# Antibody substitutions against a STAS/SEC14 domain-containing protein

The target was a STAS/SEC14 domain-containing protein from Flavobacteriaceae.

Target sequence: MRDKLTFEFGEVSIFENYIIVVMNEGIIVEPKYNDDLIEMRDTYFYDRPFGYISHRKNSYSVDPKIYFETSKIFNLVAFAIVSVNEINIDNSNLEQKFLKQPIKKFTSLPEAVEWIESLV

Starting Fv, numbered sequentially along each chain: VH: EVQLVQSGAEVKKPGASVKVSCKASGYLITRSTIHWVRQAPGQGLEWIGGINIYKRKTYYRRKFQGRVTMTADTSTSTVYMELSSLRSEDTAVYYCARWPVKFRWLKDQKDYWGQGTLVTVSS VL: DVQVTQSPSSLSASVGDRVTITCRSSQSLLDDRGKNYLSWYLHKPGKAPQLLIYDASRRESGVPDRFSGSGSGTDFTLTISSLQPEDFATYYCLQDNIDSATFGQGTKVEIK

Computed backbone of the complex, before any changes:
């Protein structure tokens, strides 16, 4: 782990080739938060390929307009969704509508990391 | 906890070189820019340059270009600043630092500074 | 190199006074996302500099409300609304634009 950041919306763990994002319970994820994802790219990855792992430990809601901006990040190469709860996995269909990147669902964090590492 | 620990004070003669080390502990280190800043007696803070190990880039203030070299040893989590052709005006406390990233929604911005290294250049 | 000019170079003040320090950059520090790459630091002899304000106006955690920052682009201001005994120090603005950084000359705030 290269860094760990605590935001008002959740926690982000920074690794060499990916990030793991855990949103806080009850947060409404808004498009403005993507400003900090772009800042993470500029700070830790620059032009290197990296993956995004959504580790869905908590219940939260998402304004789907955020994914439109996320899809524009040229070096974001894959989006993994990790949840042991099938309800959270079912909600991933919103991501598929807006993201151009490969999306894959997992019930195990190690498996998601392995998949992301195969693509970076 | 993240800490930056610098090497001890040094006394040098004009024309010599000095190499100051900055060792990082914790999970801080290898992918962020480490900056070097000095303060001469009675003077303000002066940025010398920085090194980003991941980007394999160094950034030097033009005033120091040609006299300063910044390197890193990732196996020991240590960055180095070497200043050559020393003059009496180079007498200063030298700091290494990692500055906060410019996030808008971060709850806690933290900078990290070394304790400083006094370099004295005297005939 | 981006140049940053800080004013005044020193001032004398009493506890309770309002203090205003200005910082001017030779280039705009405002990016296309609306962020200003300008920070304010407090520095006391024998200690590392302490961050007060980042992104021109955002107060660092644990910094008292009497410290506020304002401005955008090239002109920035640090205000201390009611000076306290621990605030007698030297203050610096710092631009931290992409490939370089520059401190202002510093403003020494001294007890009157």
């Amino acid at each position: 782990m290269r860094d760990k950041l605590t935001f008002e919306f959740g926690e982000v763990s920074i690794f060499e080739n990916y990030i793991i994002v855990v949103m806080n319970e009850g947060i409404i994820v808004e498009p403005k938060y993507n400003d900090d994802l772009i800042e993470m790219r500029d700070t830790y990855f620059y032009d290197r390929p990296f993956g995004y792992i959504s580790h869905r430990k908590n219940s939260y809601s998402v304004d789907p307009k955020i994914y439109f901006e996320t899809s524009k990040i040229f070096n974001l190469v894959a989006f993994a969704i990790v949840s042991v709860n099938e309800i959270n996995i079912d909600n991933s269909n919103l991501e598929q509508k807006f993201l151009k990147q490969p999306i894959k669902k997992f019930t195990s964090l190690p498996e998601a990391v392995e998949w992301i590492e195969s693509l970076v | 906890e993240v800490q930056l620990v610098q090497s001890g004070a040094e006394v040098k003669k004009p024309g010599a070189s000095v190499k100051v080390s900055c060792k990082a502990s914790g999970y801080l280190i290898t992918r962020s820019t480490i900056h070097w800043v000095r303060q001469a007696p009675g003077q303000g803070l002066e940025w010398i340059g920085g090194i980003n190990i991941y980007k394999r880039k160094t950034y030097y203030r033009r005033k120091f270009q040609g006299r300063v070299t910044m390197t890193a040893d990732t196996s020991t989590s240590t960055v180095y600043m070497e200043l050559s052709s020393l003059r009496s005006e180079d007498t200063a406390v030298y700091y290494c630092a990692r500055w906060p990233v410019k996030f808008r929604w971060l709850k806690d911005q933290k900078d990290y500074w070394g304790q400083g290294t006094l370099v004295t250049v005297s005939s | 190199d981006v140049q940053v000019t800080q004013s005044p170079s020193s001032l004398s003040a009493s506890v309770g006074d309002r203090v205003t320090i200005t910082c001017r950059s030779s280039q705009s520090l405002l990016d296309d996302r609306g962020k200003n790459y300008l920070s304010w630091y407090l520095h006391k002899p024998g200690k590392a500099p302490q961050l007060l304000i980042y992104d021109a106006s955002r107060r660092e955690s644990g910094v008292p409300d009497r410290f506020s920052g304002s401005g955008s682009g090239t002109d920035f201001t640090l205000t201390i609304s009611s000076l306290q005994p621990e605030d007698f120090a030297t203050y610096y603005c710092l631009q931290d634009n992409i490939d370089s950084a520059t401190f202002g000359q510093g403003t020494k705030v001294e007890i009157k």

All structures, and all gains or losses in binding, were computed rather than measured.

## The heavy CDR2 and CDR3 contacts

The first candidate was heavy Lys55Asn/Val101Tyr. Lys55 had rested against target Tyr46, and Val101 against target Thr43. This variant was predicted to bind more strongly than the start, and both substitutions were kept. Asn55 had no lasting contact, while Tyr101 reached target Leu5 and hydrogen-bonded to Asp3. Its length and hydroxyl may explain the gain, although neither substitution was tested alone.

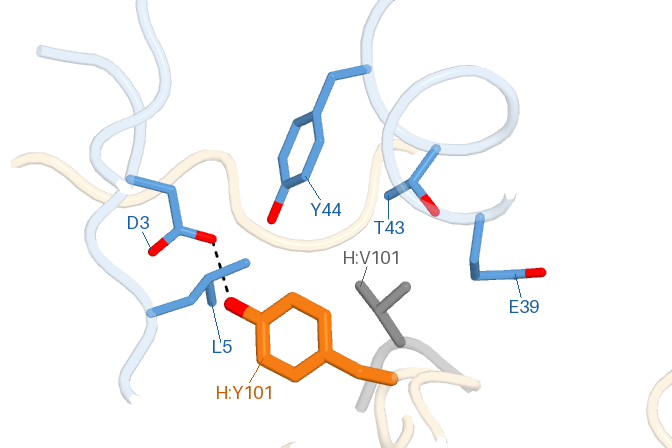
Heavy Val101Tyr, old side chain gray and new orange, with target Asp3, Leu5 and Thr43 in blue. These views use one predicted model apiece and draw its polar contacts as dashes; the description keeps to bonds found in a majority of the models.

Next came heavy Tyr54Asn/Phe103Arg/Trp105Arg. Tyr54 had touched target Arg2, Phe103 sat among target Leu5, Phe7, Asp36, Glu39, Met40 and Tyr44, and Trp105 lay against target Phe9, Lys32, Tyr33 and Asp36. Predicted recognition was far poorer than in the best design so far. No reliable complex emerged, plausibly because partly burying two charges cost more than the nearby acids could repay.

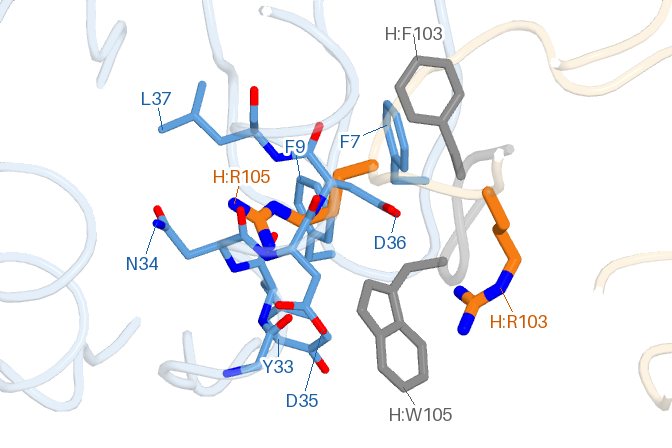
Heavy Phe103Arg/Trp105Arg overlaid on the earlier pose, with target Phe7, Phe9, Tyr33 and Asp36.

Heavy Phe103Leu with light Arg33Lys changed that same phenylalanine and an arginine that bonded to target Glu39 and the Asp35 backbone. In a word, the prediction was worse, and by a lot. The antibody could not be placed with confidence. Leucine may have underfilled the site, or lysine may have lacked arginine's spread of hydrogen bonds.

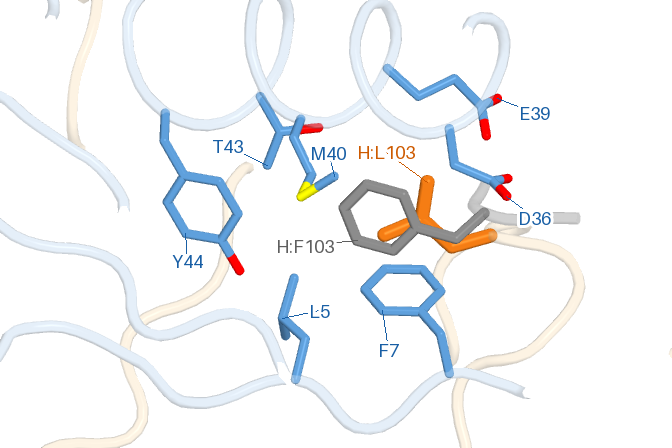
Heavy Phe103Leu with target Leu5, Phe7, Met40 and Tyr44.

Heavy Tyr54Leu/Trp105Ser replaced the rings lying against target Arg2 and Tyr33, respectively. Predicted binding was about the same as for the best design so far, which stayed in place. Leu54 grazed target Tyr44. Ser105 kept tryptophan's backbone hydrogen bonds to target Glu8 and Asp36 and added a side-chain bond to Asp36, perhaps offsetting the lost ring.

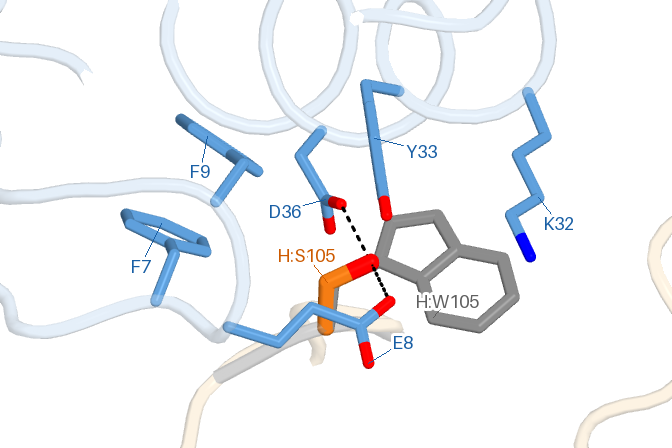
Heavy Trp105Ser with target Glu8, Phe9, Tyr33 and Asp36.

## The target's N-terminal strand and its surroundings

In heavy Ile29Arg/Leu106Val, the isoleucine had only brushed target Asp3, whereas the leucine lay along target Leu5, Thr6 and Phe7. Modelled recognition was much poorer, with no dependable pose. Shorter valine may have fitted the strand badly, or arginine may have disturbed heavy CDR1.

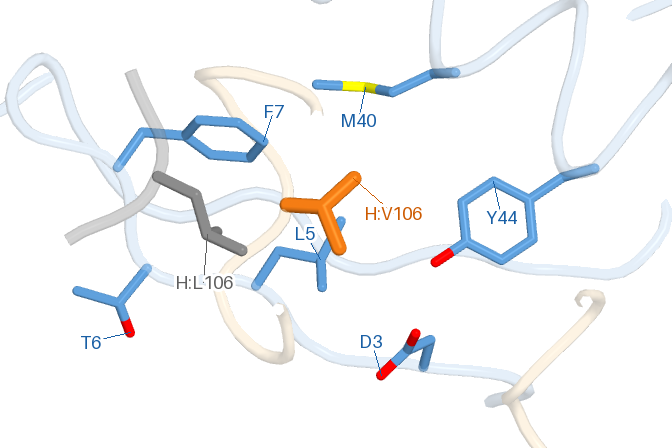
Heavy Leu106Val overlaid on the earlier pose, with target Leu5, Thr6 and Phe7.

Heavy Tyr101Lys/Trp105Ser exchanged the tyrosine at target Asp3 and Leu5, and the tryptophan at target Phe9 and Tyr33. My summary of the prediction would be much worse. The complex was too uncertain to read. Since Ser105 had been tolerated in another pairing, I would suspect the lysine's charge beside hydrophobic target Leu5.

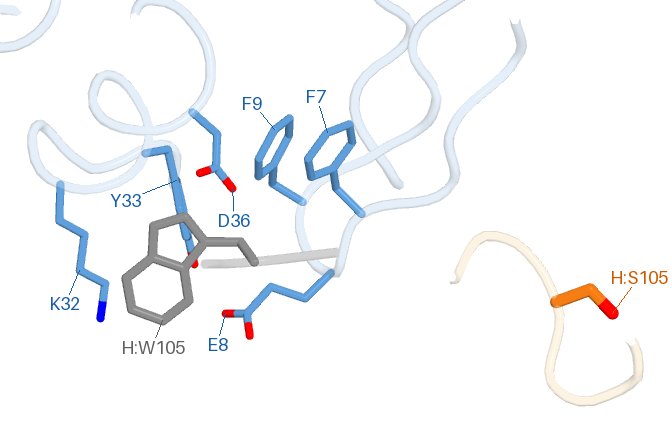
Heavy Trp105Ser overlaid on the earlier pose, with target Glu8, Phe9 and Asp36.

Heavy Ile29Phe with light Lys35Arg altered residues that had just reached target Asp3 and Glu39, respectively. This candidate was a far weaker predicted binder than the best design so far and had no convincing pose. Those marginal contacts did not explain the drop; heavy Ile29 may have supported its own loop.

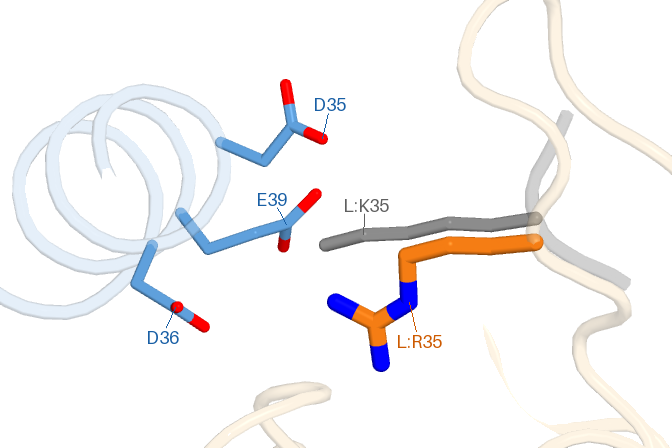
Light Lys35Arg with target Asp35, Asp36 and Glu39.

Heavy Ser32Gln/Lys107Tyr followed. Ser32 had skimmed target Thr43, while Lys107 ran along target Thr6, Phe7 and Glu8, pairing backbones with Thr6. Recognition was computed to be far poorer, and no binding mode was trustworthy. Added bulk at either position could have upset the fit.

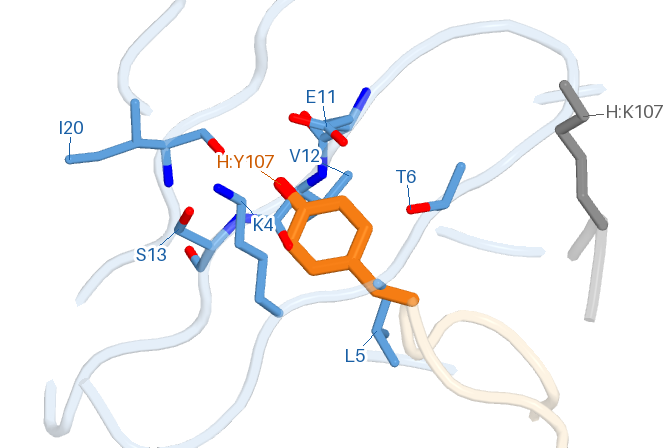
Heavy Lys107Tyr overlaid on the earlier pose, with target Lys4, Thr6 and Glu11.

Heavy Leu106Gly/Lys107Arg changed both residues lining target Thr6 and Phe7. The short verdict on predicted binding was much worse. No reliable pose was available, but glycine removes a hydrophobic side chain and loosens the backbone, both plausible costs for strand pairing.

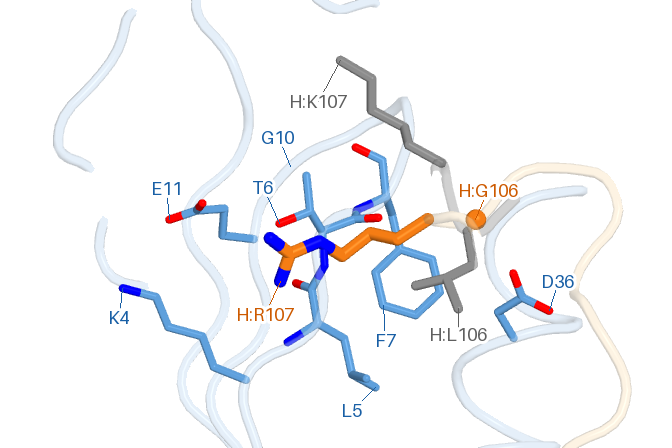
Heavy Leu106Gly/Lys107Arg overlaid on the earlier pose, with target Leu5, Thr6 and Phe7.

## The target's acidic helix and neighboring tyrosines

Heavy Arg31Tyr with light Lys35Arg replaced residues in glancing contact with target Thr43 and Glu39, respectively. The variant was a stronger predicted binder and became the best design so far. Tyr31 packed against target Arg2 and Tyr44 and hydrogen-bonded to Arg2, while light Arg35 held no steady contact. An aromatic ring probably suited target Arg2 better than another positive charge, though its contribution was not isolated.

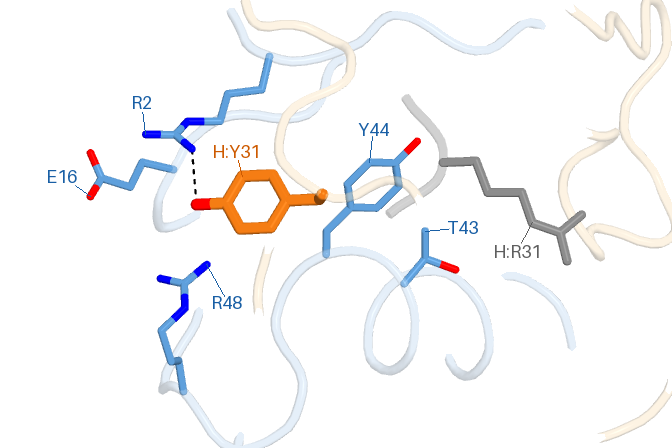
Heavy Arg31Tyr, the old binder overlaid on the new pose, with target Arg2, Thr43 and Tyr44.

The next candidate combined heavy Leu28Ile with light Arg33Gly. Leu28 had leaned on target Arg2, and Arg33 by then formed a salt bridge with target Asp35. Expected recognition was far poorer, and the pose was unresolved. Losing a positive charge facing the acidic helix was a likely cause, but isoleucine's branching could also have mattered.

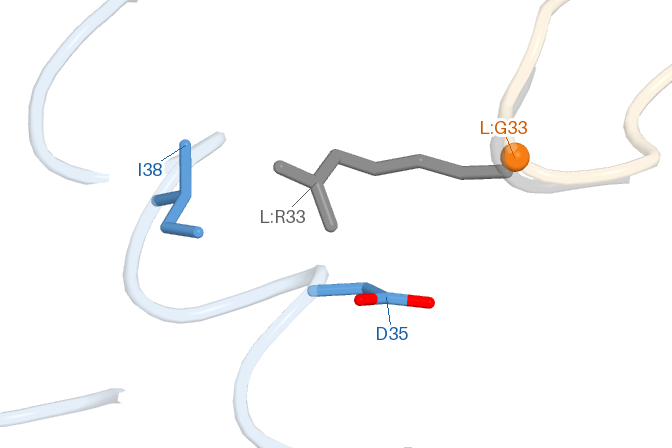
Light Arg33Gly overlaid on the earlier pose, with target Asp35 and Ile38.

Then came heavy Tyr54Leu/Asn55Lys/Tyr101Leu. Tyr54 and, faintly, Asn55 had touched target Tyr46; Tyr101 contacted target Leu5 and Thr43 and hydrogen-bonded to Asp3 and Tyr44. In a word, the prediction was better, and all three were carried forward. Leu54 settled against target Tyr44, Phe45 and Tyr46, and the restored Lys55 touched target Tyr46 and formed a salt bridge with Asp42. Leu101 only grazed the helix, and heavy Trp105 lost its bond to the target Lys32 backbone. The added packing and charge pairing presumably outweighed those losses.

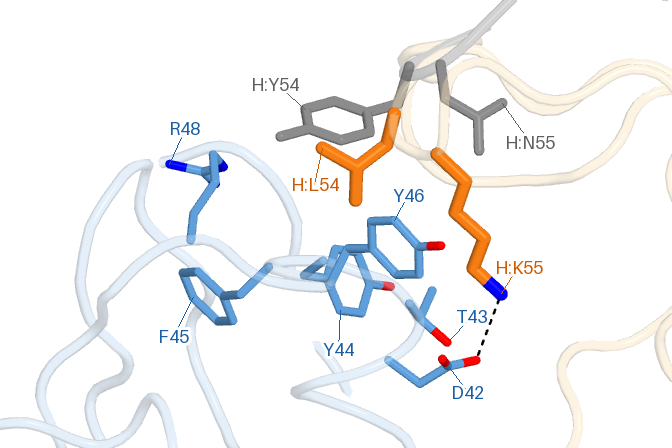
Heavy Tyr54Leu/Asn55Lys with target Asp42, Tyr44, Phe45 and Tyr46.

## The heavy loops across strand and helix

Heavy Tyr31Asp/Leu106Val replaced the ring against target Arg2 and Tyr44 and the leucine along target Leu5 to Phe7. It was predicted to bind far more weakly than the best design so far. Without a credible pose, I could only infer that packing suffered at one or both sites, despite aspartate's possible attraction to target Arg2.

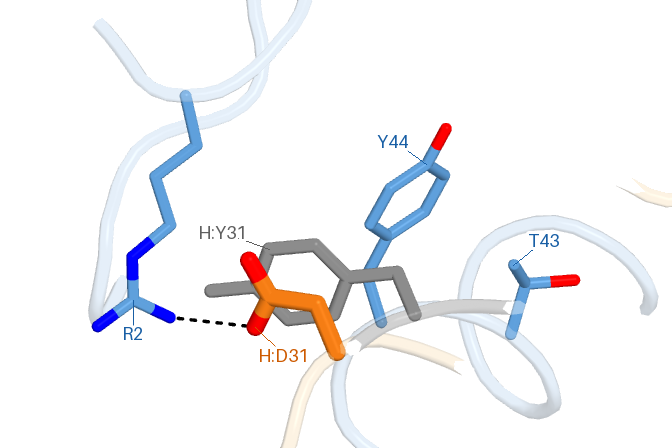
Heavy Tyr31Asp with target Arg2, Thr43 and Tyr44.

In heavy Thr58Ala/Trp105Ser, the threonine had no regular target partner, while the tryptophan covered target Phe9, Lys32, Tyr33 and Asp36. Predicted recognition was poorer. Ala58 gained no contact, and Ser105 again bonded to target Glu8 and Asp36. Heavy Arg104 picked up target Lys32 and Asp35, but heavy Leu106 lost target Thr6. Serine's compensation may have depended on its surroundings, or Thr58 may have mattered indirectly.

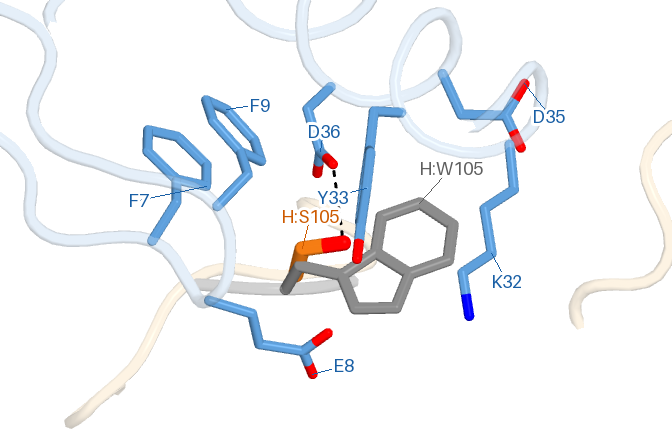
Heavy Trp105Ser with target Glu8, Phe9, Lys32 and Asp36.

Heavy Leu28Gln/Lys107Phe changed the leucine on target Arg2 and the lysine paired with target Thr6. I would sum up the prediction as far worse. Gln28 made no lasting contact, and Phe107 touched target Leu5 without the backbone bond to Thr6. Heavy Trp105 also lost target Phe9, and light Arg33 its salt bridge, suggesting a shift across the interface.

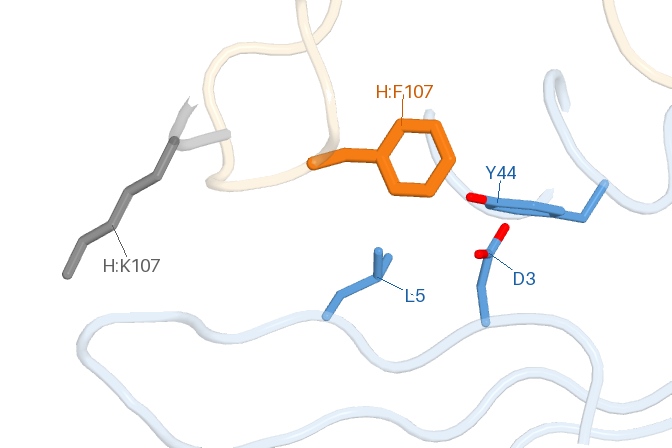
Heavy Lys107Phe, the old binder overlaid on the new pose, with target Asp3, Leu5 and Tyr44.

## The whole interface

The best design overall differed from the start by heavy Arg31Tyr/Tyr54Leu/Val101Leu and light Lys35Arg. Its predicted binding was far better, with a confidently modelled interface.

Final sequence: VH: EVQLVQSGAEVKKPGASVKVSCKASGYLITYSTIHWVRQAPGQGLEWIGGINILKRKTYYRRKFQGRVTMTADTSTSTVYMELSSLRSEDTAVYYCARWPLKFRWLKDQKDYWGQGTLVTVSS VL: DVQVTQSPSSLSASVGDRVTITCRSSQSLLDDRGRNYLSWYLHKPGKAPQLLIYDASRRESGVPDRFSGSGSGTDFTLTISSLQPEDFATYYCLQDNIDSATFGQGTKVEIK

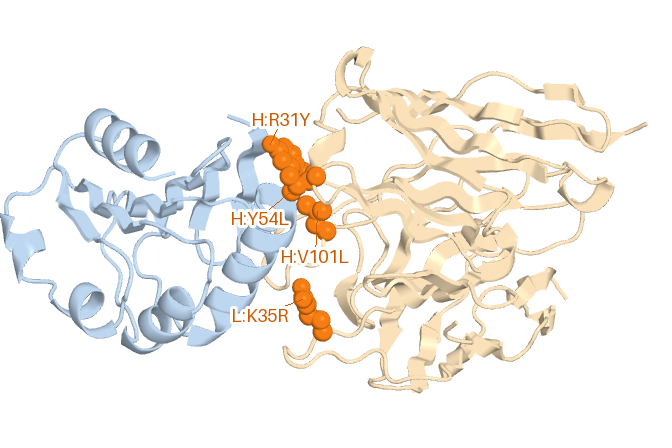
The final complex, target pale blue and binder pale orange, with side chains that differ from the start as orange spheres.

The predictions favored a heavy CDR3 spanning strand and helix: aromatic Phe103 between target Phe7 and Met40, hydrophobic Leu106 along the strand, and Trp105 and Lys107 pairing backbones with target Glu8 and Thr6. Around target Tyr44, they favored aromatic heavy Tyr31 and aliphatic heavy Leu54, with heavy Leu28 on target Arg2. Positive side chains suited the acidic helix, where heavy Lys55, light Arg33 and light Arg35 ended up bridging target Asp42, Asp35 and Glu39, respectively.

They disfavored candidates that charged heavy 101 or 103, shortened heavy 106, made heavy 107 aromatic, or replaced heavy Ile29 or light Arg33. Each of those substitutions came with others, so the individual warnings remain inferences.